Q: Which surface of the target does this nanobody cover?

A: A largely helical face of a DUF309 domain-containing protein from Sulfurospirillum. The structures and binding outcomes here are all predictions, with no measured affinities behind them.

Q: Here is the target: MKAIEHFLEVVSKDEFVEGHEVLEEEWKRLKHTPMFENEAKILKGLINASTALALACKGKKEGAIRVWQTYEKYAPLIQITPSESQALYQKAQKLLAQKYTLYM

And here is the starting nanobody: QVQLVETGGGLVQPGGSLRLSCAASGFTFTNPVDGWARQVPGKGLEWVSYILSSGTTVYQSSVKGRFTISRDNAKSTVYLQMNSLKPEDTAVYYCARLPETTVGGANGYGRVYWGQGTQVTVSS

Predicted complex (target, then binder):
């Protein structure tokens, strides 16, 4: 199972701490490889979105809003970065928007 | 009908500067993300820089500190100031525009609109 597929599964279940954890290893692998700079930034954005939702669920809404801004900064890369996983990143974006409405 | 028109490309020596402009017309959405991508010879399309509706800017690491993106909303024009140009910056540069949602993609970003491209050549 690809890390992004696992992310979609756990975030759909509101397991937002797990959402952060399942992408962190892939992000660490990509962030040191120049060829994958933009995909690493996409993952950094998704990790921060999941972290923000976890903070919101703990009642830390000011911190959650600040962390969510990192996701907003990098979200455009999802549309403009060629990737075999682009459709999955777009699905994650839609899922995160739904969770934002519920918890933020 | 929507249109993006790039200008300002050309031939420049290494270390030189160019300023690209992209005039947008016909768009109905009010929260654009505007940016620049480039097609380097023998490589795929790569994203260079964009500016969010908030004014927040993002740069690819290879151009950060050398390139500056800006936008004049009154003129519906986005600019890319390119300083300290290197031969590896040689590419066709395309401007792009897409709508930005208010809550980090509540409806997702819409389709990306592209200009026709302008050639930048950095050569001695």

How do they meet?

A: With each chain numbered sequentially, not by an antibody scheme, the nanobody's Val33, Trp47, Tyr50 and Val112 cover a nonpolar patch formed by target Pro76, Leu77 and Ile80. Its Leu98, Tyr109 and Gly110 gather around target Gln79, while its Ser61 hydrogen-bonds to target Glu37.

Q: What does the first candidate, Val103Ile, do?

A: Val103, in CDR3, rests against target Tyr100. Computed binding stays about level, so the starting design is kept. Isoleucine touches target Glu72 and Ala75 instead, perhaps trading one contact for others of similar worth.

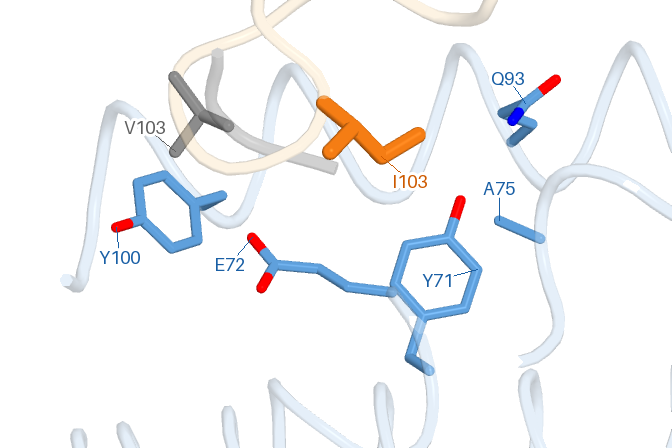
Val103Ile, with the old side chain gray, the new one orange, and target Tyr71, Glu72, Ala75, Gln93 and Tyr100 blue. Only one of the repeated predictions is pictured each time, with dashes for its possible hydrogen bonds; only those that persist from model to model count as bonds in the text.

Q: What about Tyr50Phe?

A: Tyr50, in CDR2, lies on target Pro76, Leu77 and Ile80 and hydrogen-bonds to the backbone of target Lys73. The candidate is predicted to bind worse, so tyrosine stays. No reliable pose emerges, but phenylalanine lacks the hydroxyl, making that lost hydrogen bond a plausible cause.

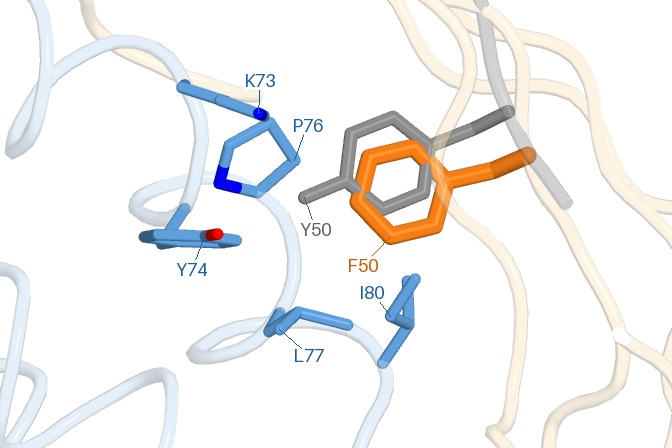
Tyr50Phe beside target Lys73, Tyr74, Pro76, Leu77 and Ile80.

Q: And Asn107Val?

A: Asn107, in CDR3, has no consistent contact with the target. The modelled interaction gets much stronger, and this becomes the best design so far. Valine sits against target Glu72. Glutamate has a nonpolar stem beneath its charged tip, which may suit a compact hydrophobic neighbour better than a polar amide.

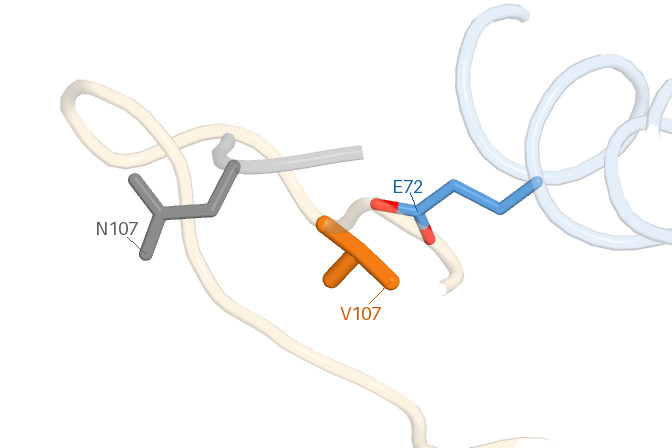
Asn107Val near target Glu72, with the old binder overlaid on the new pose.

Q: From that design, what happens with Val107Ser?

A: This replaces the valine lying on target Glu72. Computed binding goes down sharply, and valine is retained. Serine only grazes target Glu72 and Gln93, and contacts gained elsewhere with target Pro76 and Gln79 do not compensate. It is probably too small and polar for this spot.

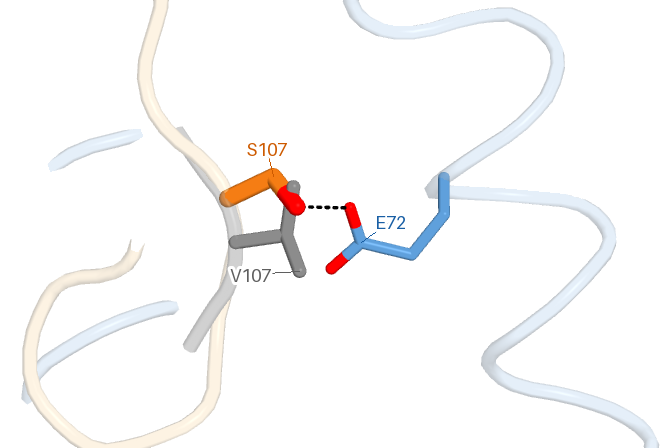
Val107Ser next to target Glu72.

Q: How does Val58Leu/Val107Ser fare?

A: Val58, in CDR2, touches target Lys73 and Tyr74, while Val107 meets target Glu72. This is expected to be a far weaker binder, and neither mutation is kept. Its pose is uncertain. Val107Ser alone causes a large predicted loss, so the leucine's own effect cannot be judged.

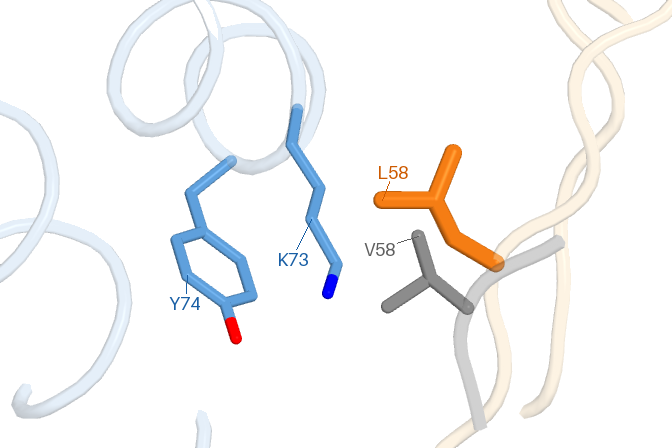
The Val58Leu mutation beside target Lys73 and Tyr74.

Q: What comes of Thr30Ser/Thr102Arg?

A: Neither Thr30 in CDR1 nor Thr102 in CDR3 touches the target steadily. The candidate is predicted to bind better, and both mutations carry forward. Arg102 forms a salt bridge with target Glu72, while Ser30 remains without a partner. Elsewhere, nanobody Leu52 and Tyr109 gain packing, and Tyr59 loses a backbone hydrogen bond to target Lys41. The charge pairing is a plausible explanation, though this candidate cannot separate the two mutations.

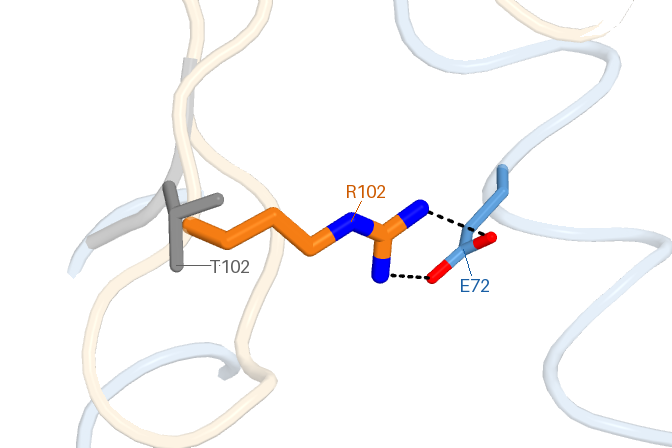
The Thr102Arg mutation with target Glu72.

Q: What does Leu52Asn do?

A: Leu52, in CDR2, now leans on target Pro76. The modelled interaction is about as strong as before, so leucine stays. Asparagine makes no lasting contact, but nanobody Tyr59 regains its hydrogen bond to target Lys41. Either these changes offset each other or the leucine's contact may matter little.

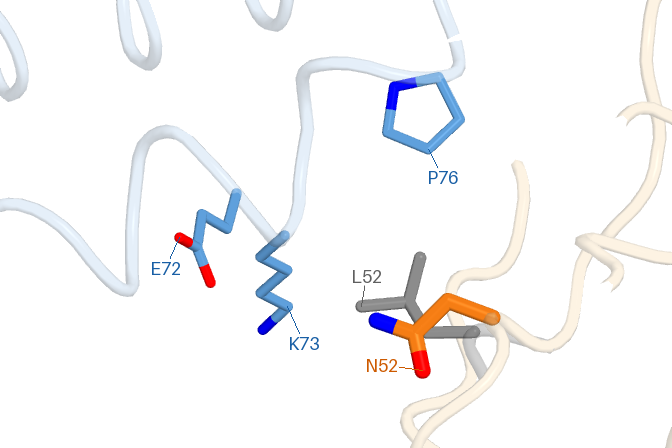
Leu52Asn near target Glu72, Lys73 and Pro76.

Q: And Gly108Leu?

A: Gly108, in CDR3, has no side chain and no stable contact with the target. Computed binding goes up, making this the best design so far. Leucine reaches target Gln93 and Ala97, probably burying helix surface that glycine leaves open. Its neighbour Tyr109 gains backbone hydrogen bonds to target Gln79 and Gln93, although some packing on target Pro76 and Gln79 is lost.

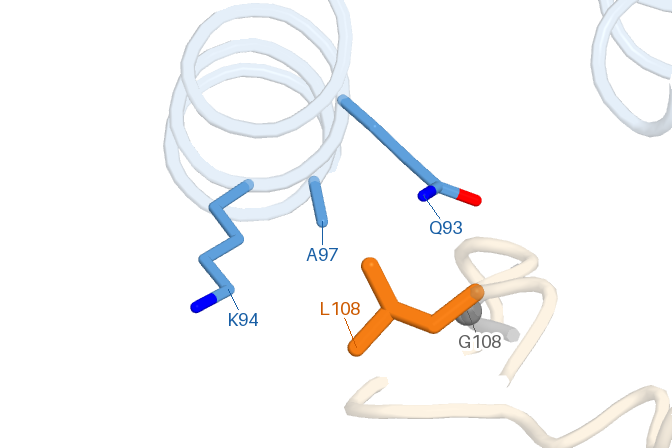
Gly108Leu beside target Gln93, Lys94 and Ala97.

Q: How about Tyr59Arg?

A: Tyr59, in CDR2, only brushes target Glu37 at this stage. Predicted binding is essentially unchanged, and the mutation is left out. Arginine also just skims that glutamate, a reminder that a nearby opposite charge does not guarantee a salt bridge.

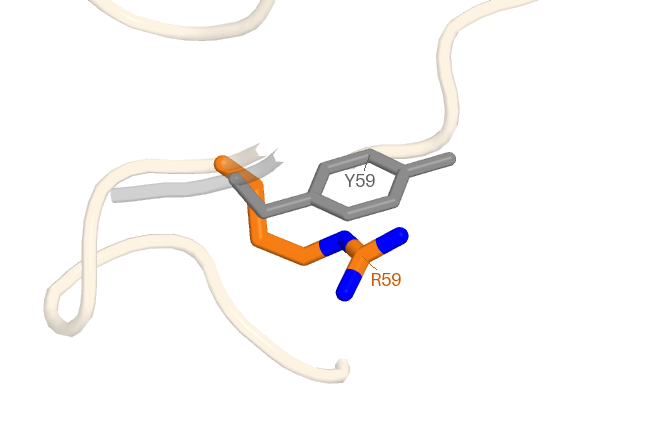
Tyr59Arg, with no target residue close enough to draw.

Q: And Tyr59His, at the same position?

A: Again the tyrosine has only a glancing contact with target Glu37. Computed binding holds about steady, so Tyr59 remains. Histidine finds no regular partner, suggesting that this side chain contributes little at the edge of the interface.

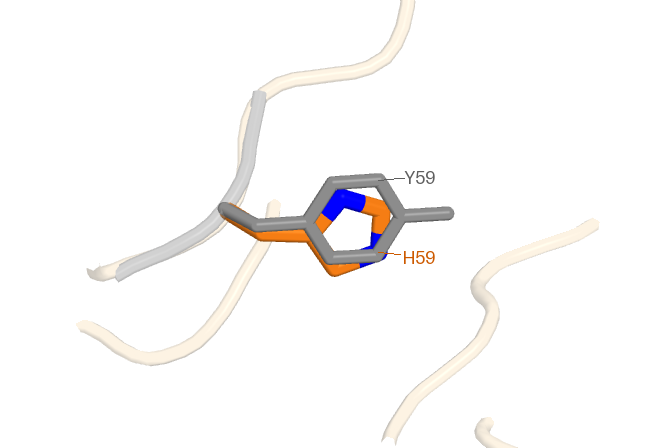
Tyr59His, with no target residue within drawing distance.

Q: What happens with Val103Thr/Leu108Ile?

A: Val103 now hardly reaches target Thr101, while Leu108 covers target Gln93 and Ala97. The candidate is expected to bind about equally well, and neither mutation is adopted. Each new residue keeps its predecessor's contacts, so position 108 appears to accept a similarly sized hydrophobic side chain, at least in this pairing.

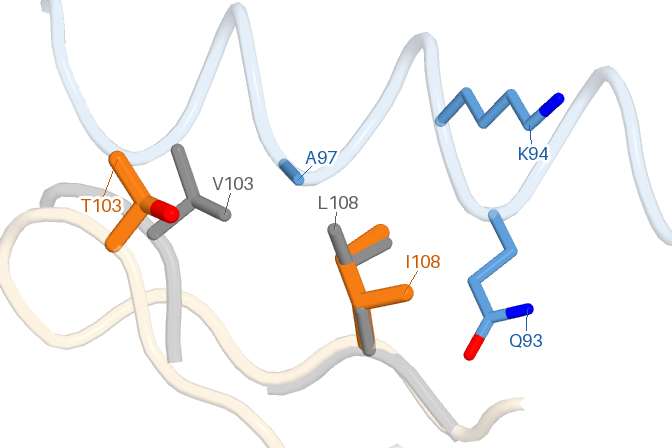
Val103Thr/Leu108Ile with target Gln93, Lys94 and Ala97.

Q: What about Ala106Val?

A: Ala106, in CDR3, sits against target Ala97 and Tyr100. The modelled interaction gets much weaker, so alanine stays. Valine touches the same pair, but nanobody Leu108 loses target Gln93 and Ala97, and nanobody Val33 loses target Pro76. The added bulk may wedge the loop away from the helix.

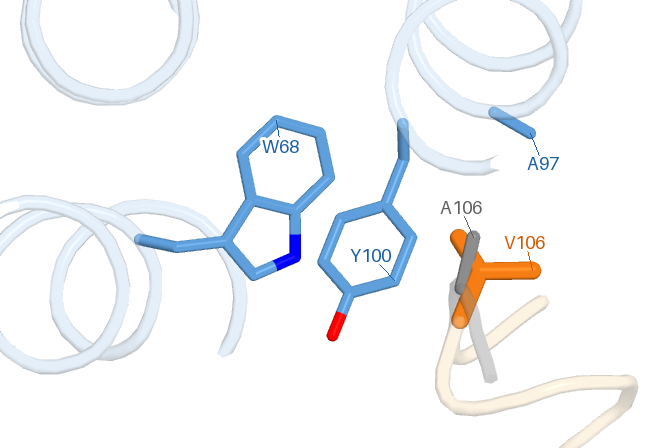
Ala106Val among target Trp68, Ala97 and Tyr100.

Q: How does Arg102Ser turn out?

A: Arg102 holds the salt bridge to target Glu72. The candidate is predicted to bind worse, and arginine is kept. Short, uncharged serine makes no persistent contact. Because Ser30 is still present, this supports the arginine as the useful half of Thr30Ser/Thr102Arg.

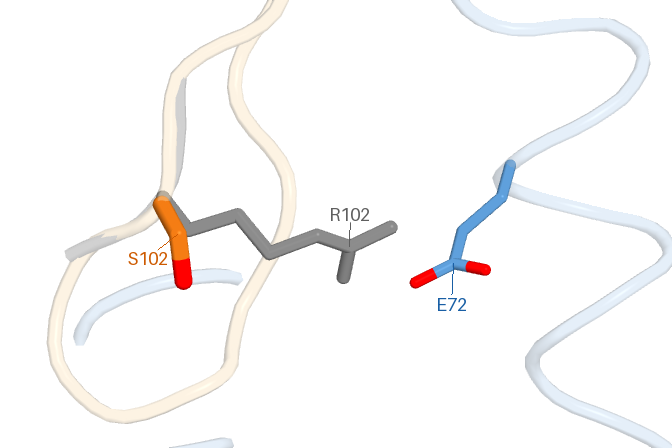
Arg102Ser near target Glu72.

Q: And Ala106Tyr?

A: The alanine's methyl group meets target Ala97 and Tyr100. Computed binding goes down steeply, and the mutation is dropped. Tyrosine keeps both partners, and nanobody Gly105 gains a backbone hydrogen bond to target Tyr100. However, the nanobody loses Val33's contact with target Pro76, Leu108's with target Gln93, and Tyr109's hydrogen bond to target Gln79. As with valine, a larger residue seems to fit only by displacing other contacts.

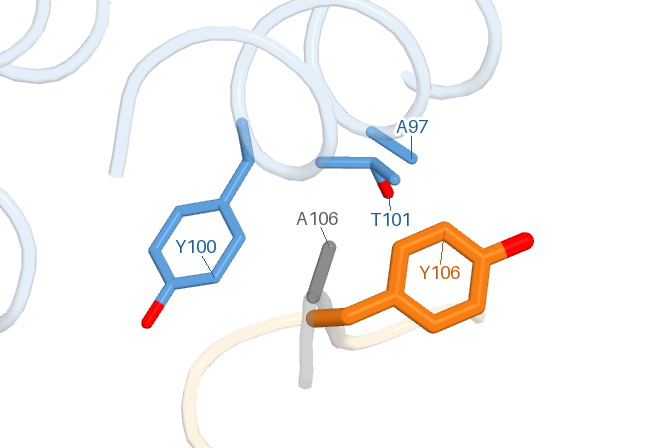
Ala106Tyr beside target Ala97, Tyr100 and Thr101.

Q: What does Arg111Glu do?

A: Arg111, in CDR3, makes only marginal contact with target Gln79. This is expected to be a weaker binder, so arginine remains. Glutamate has no steady partner, and so small a contact change does not explain the result. Reversing the charge might affect the loop's shape or longer-range attraction.

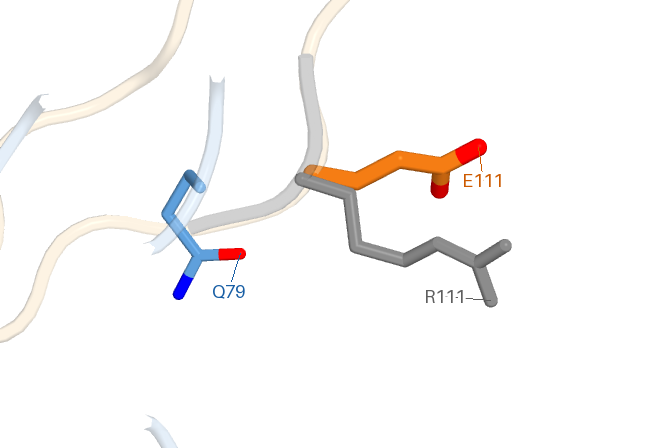
Arg111Glu near target Gln79.

Q: How about Val107Asp?

A: Val107 still rests on target Glu72. The modelled interaction gets far weaker, and valine stays. Aspartate makes no stable contact. Nanobody Ala106 comes off target Ala97 and Tyr100, and nanobody Leu98 off target Ile80, though new contacts appear at target Lys73 and Lys94. Like asparagine and serine, aspartate probably offers too little nonpolar surface, and its charge may also repel the glutamate.

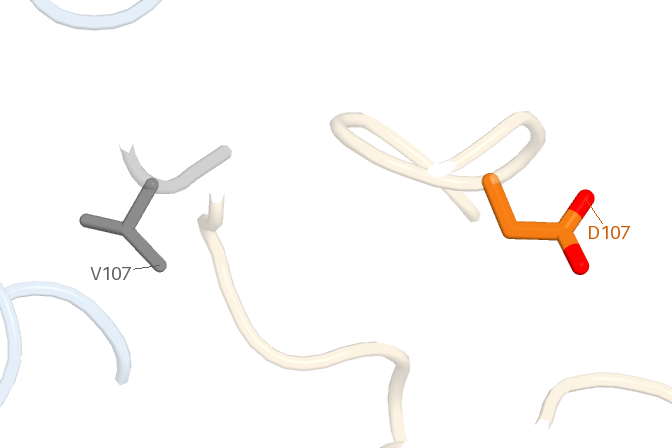
Val107Asp, with the old binder overlaid on the new pose and no target residue near enough to draw.

Q: What comes of Tyr50Leu/Arg102Met?

A: Tyr50 covers target Pro76, Leu77 and Ile80 and bonds to the backbone of target Lys73, while Arg102 pairs with target Glu72. Computed binding goes down, so both original residues are kept. Leucine preserves the packing without the hydrogen bond, and methionine finds no lasting partner. Both lost polar interactions may contribute, but their shares cannot be separated.

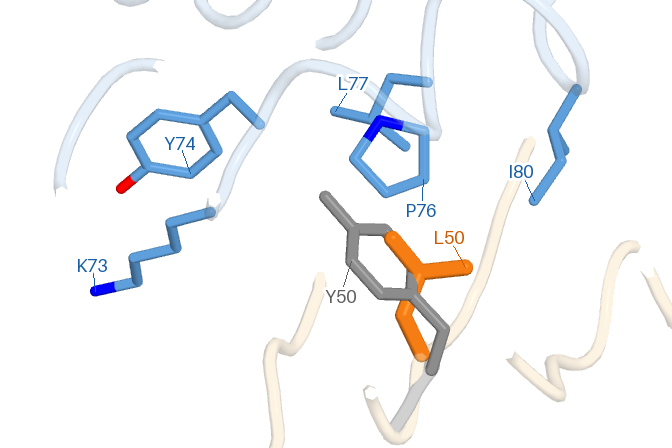
The Tyr50Leu mutation with target Lys73, Tyr74, Pro76, Leu77 and Ile80.

Q: And Leu98Lys/Gly104Lys?

A: In CDR3, Leu98 lies against target Gln79 and Ile80, and Gly104 lightly touches target Tyr100 and Thr101. The candidate is predicted to bind much worse and is set aside. There is no dependable pose to inspect. Burying a charge at position 98 could be costly, as could losing glycine's flexibility at 104, but neither is isolated here.

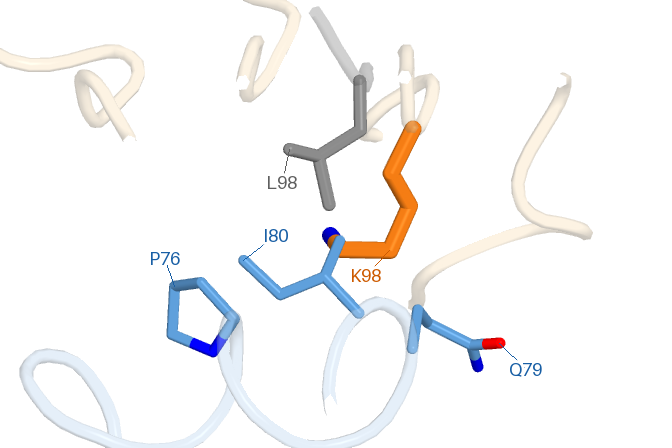
The Leu98Lys mutation beside target Pro76, Gln79 and Ile80.

Q: Which design comes out best overall?

A: The one carrying Thr30Ser/Thr102Arg/Asn107Val/Gly108Leu. It is predicted to bind far better than the start, with a confidently modelled interface.

Its sequence is: QVQLVETGGGLVQPGGSLRLSCAASGFTFSNPVDGWARQVPGKGLEWVSYILSSGTTVYQSSVKGRFTISRDNAKSTVYLQMNSLKPEDTAVYYCARLPETRVGGAVLYGRVYWGQGTQVTVSS

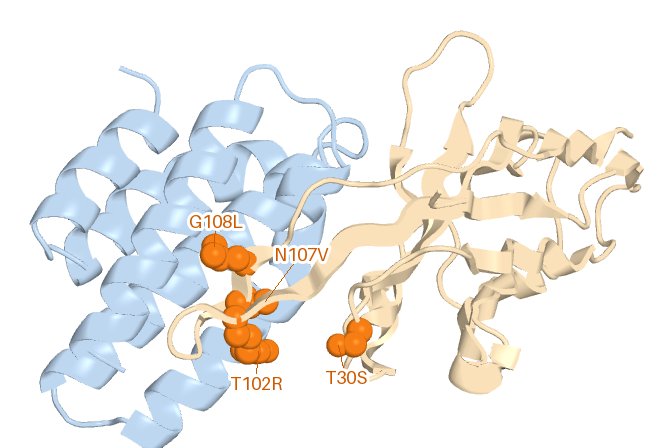
The whole final complex, with the target pale blue, the binder pale orange, and side chains that differ from the start as orange spheres.

Q: So what does this target want from a binder?

A: The predictions favor hydrophobic cover over target Pro76, Leu77 and Ile80, supplied by nanobody Val33, Trp47, Tyr50, Leu98, Tyr109 and Val112. Tyrosine is preferred at position 50, probably because it adds a hydrogen bond to the target's backbone. In CDR3, they favor arginine at 102 and valine at 107 to engage target Glu72 through both charge and packing. They also favor a small alanine at 106 against target Ala97 and Tyr100, and leucine, or perhaps isoleucine, at 108 over target Gln93 and Ala97.

Nanobody positions 52, 59 and 103 look tolerant of the mutations tried. The predictions argue against extra bulk at 106, small polar or acidic residues at 107, glutamate at 111, and giving up either the hydroxyl at 50 or the positive charge at 102. They also disfavor lysines placed together at 98 and 104.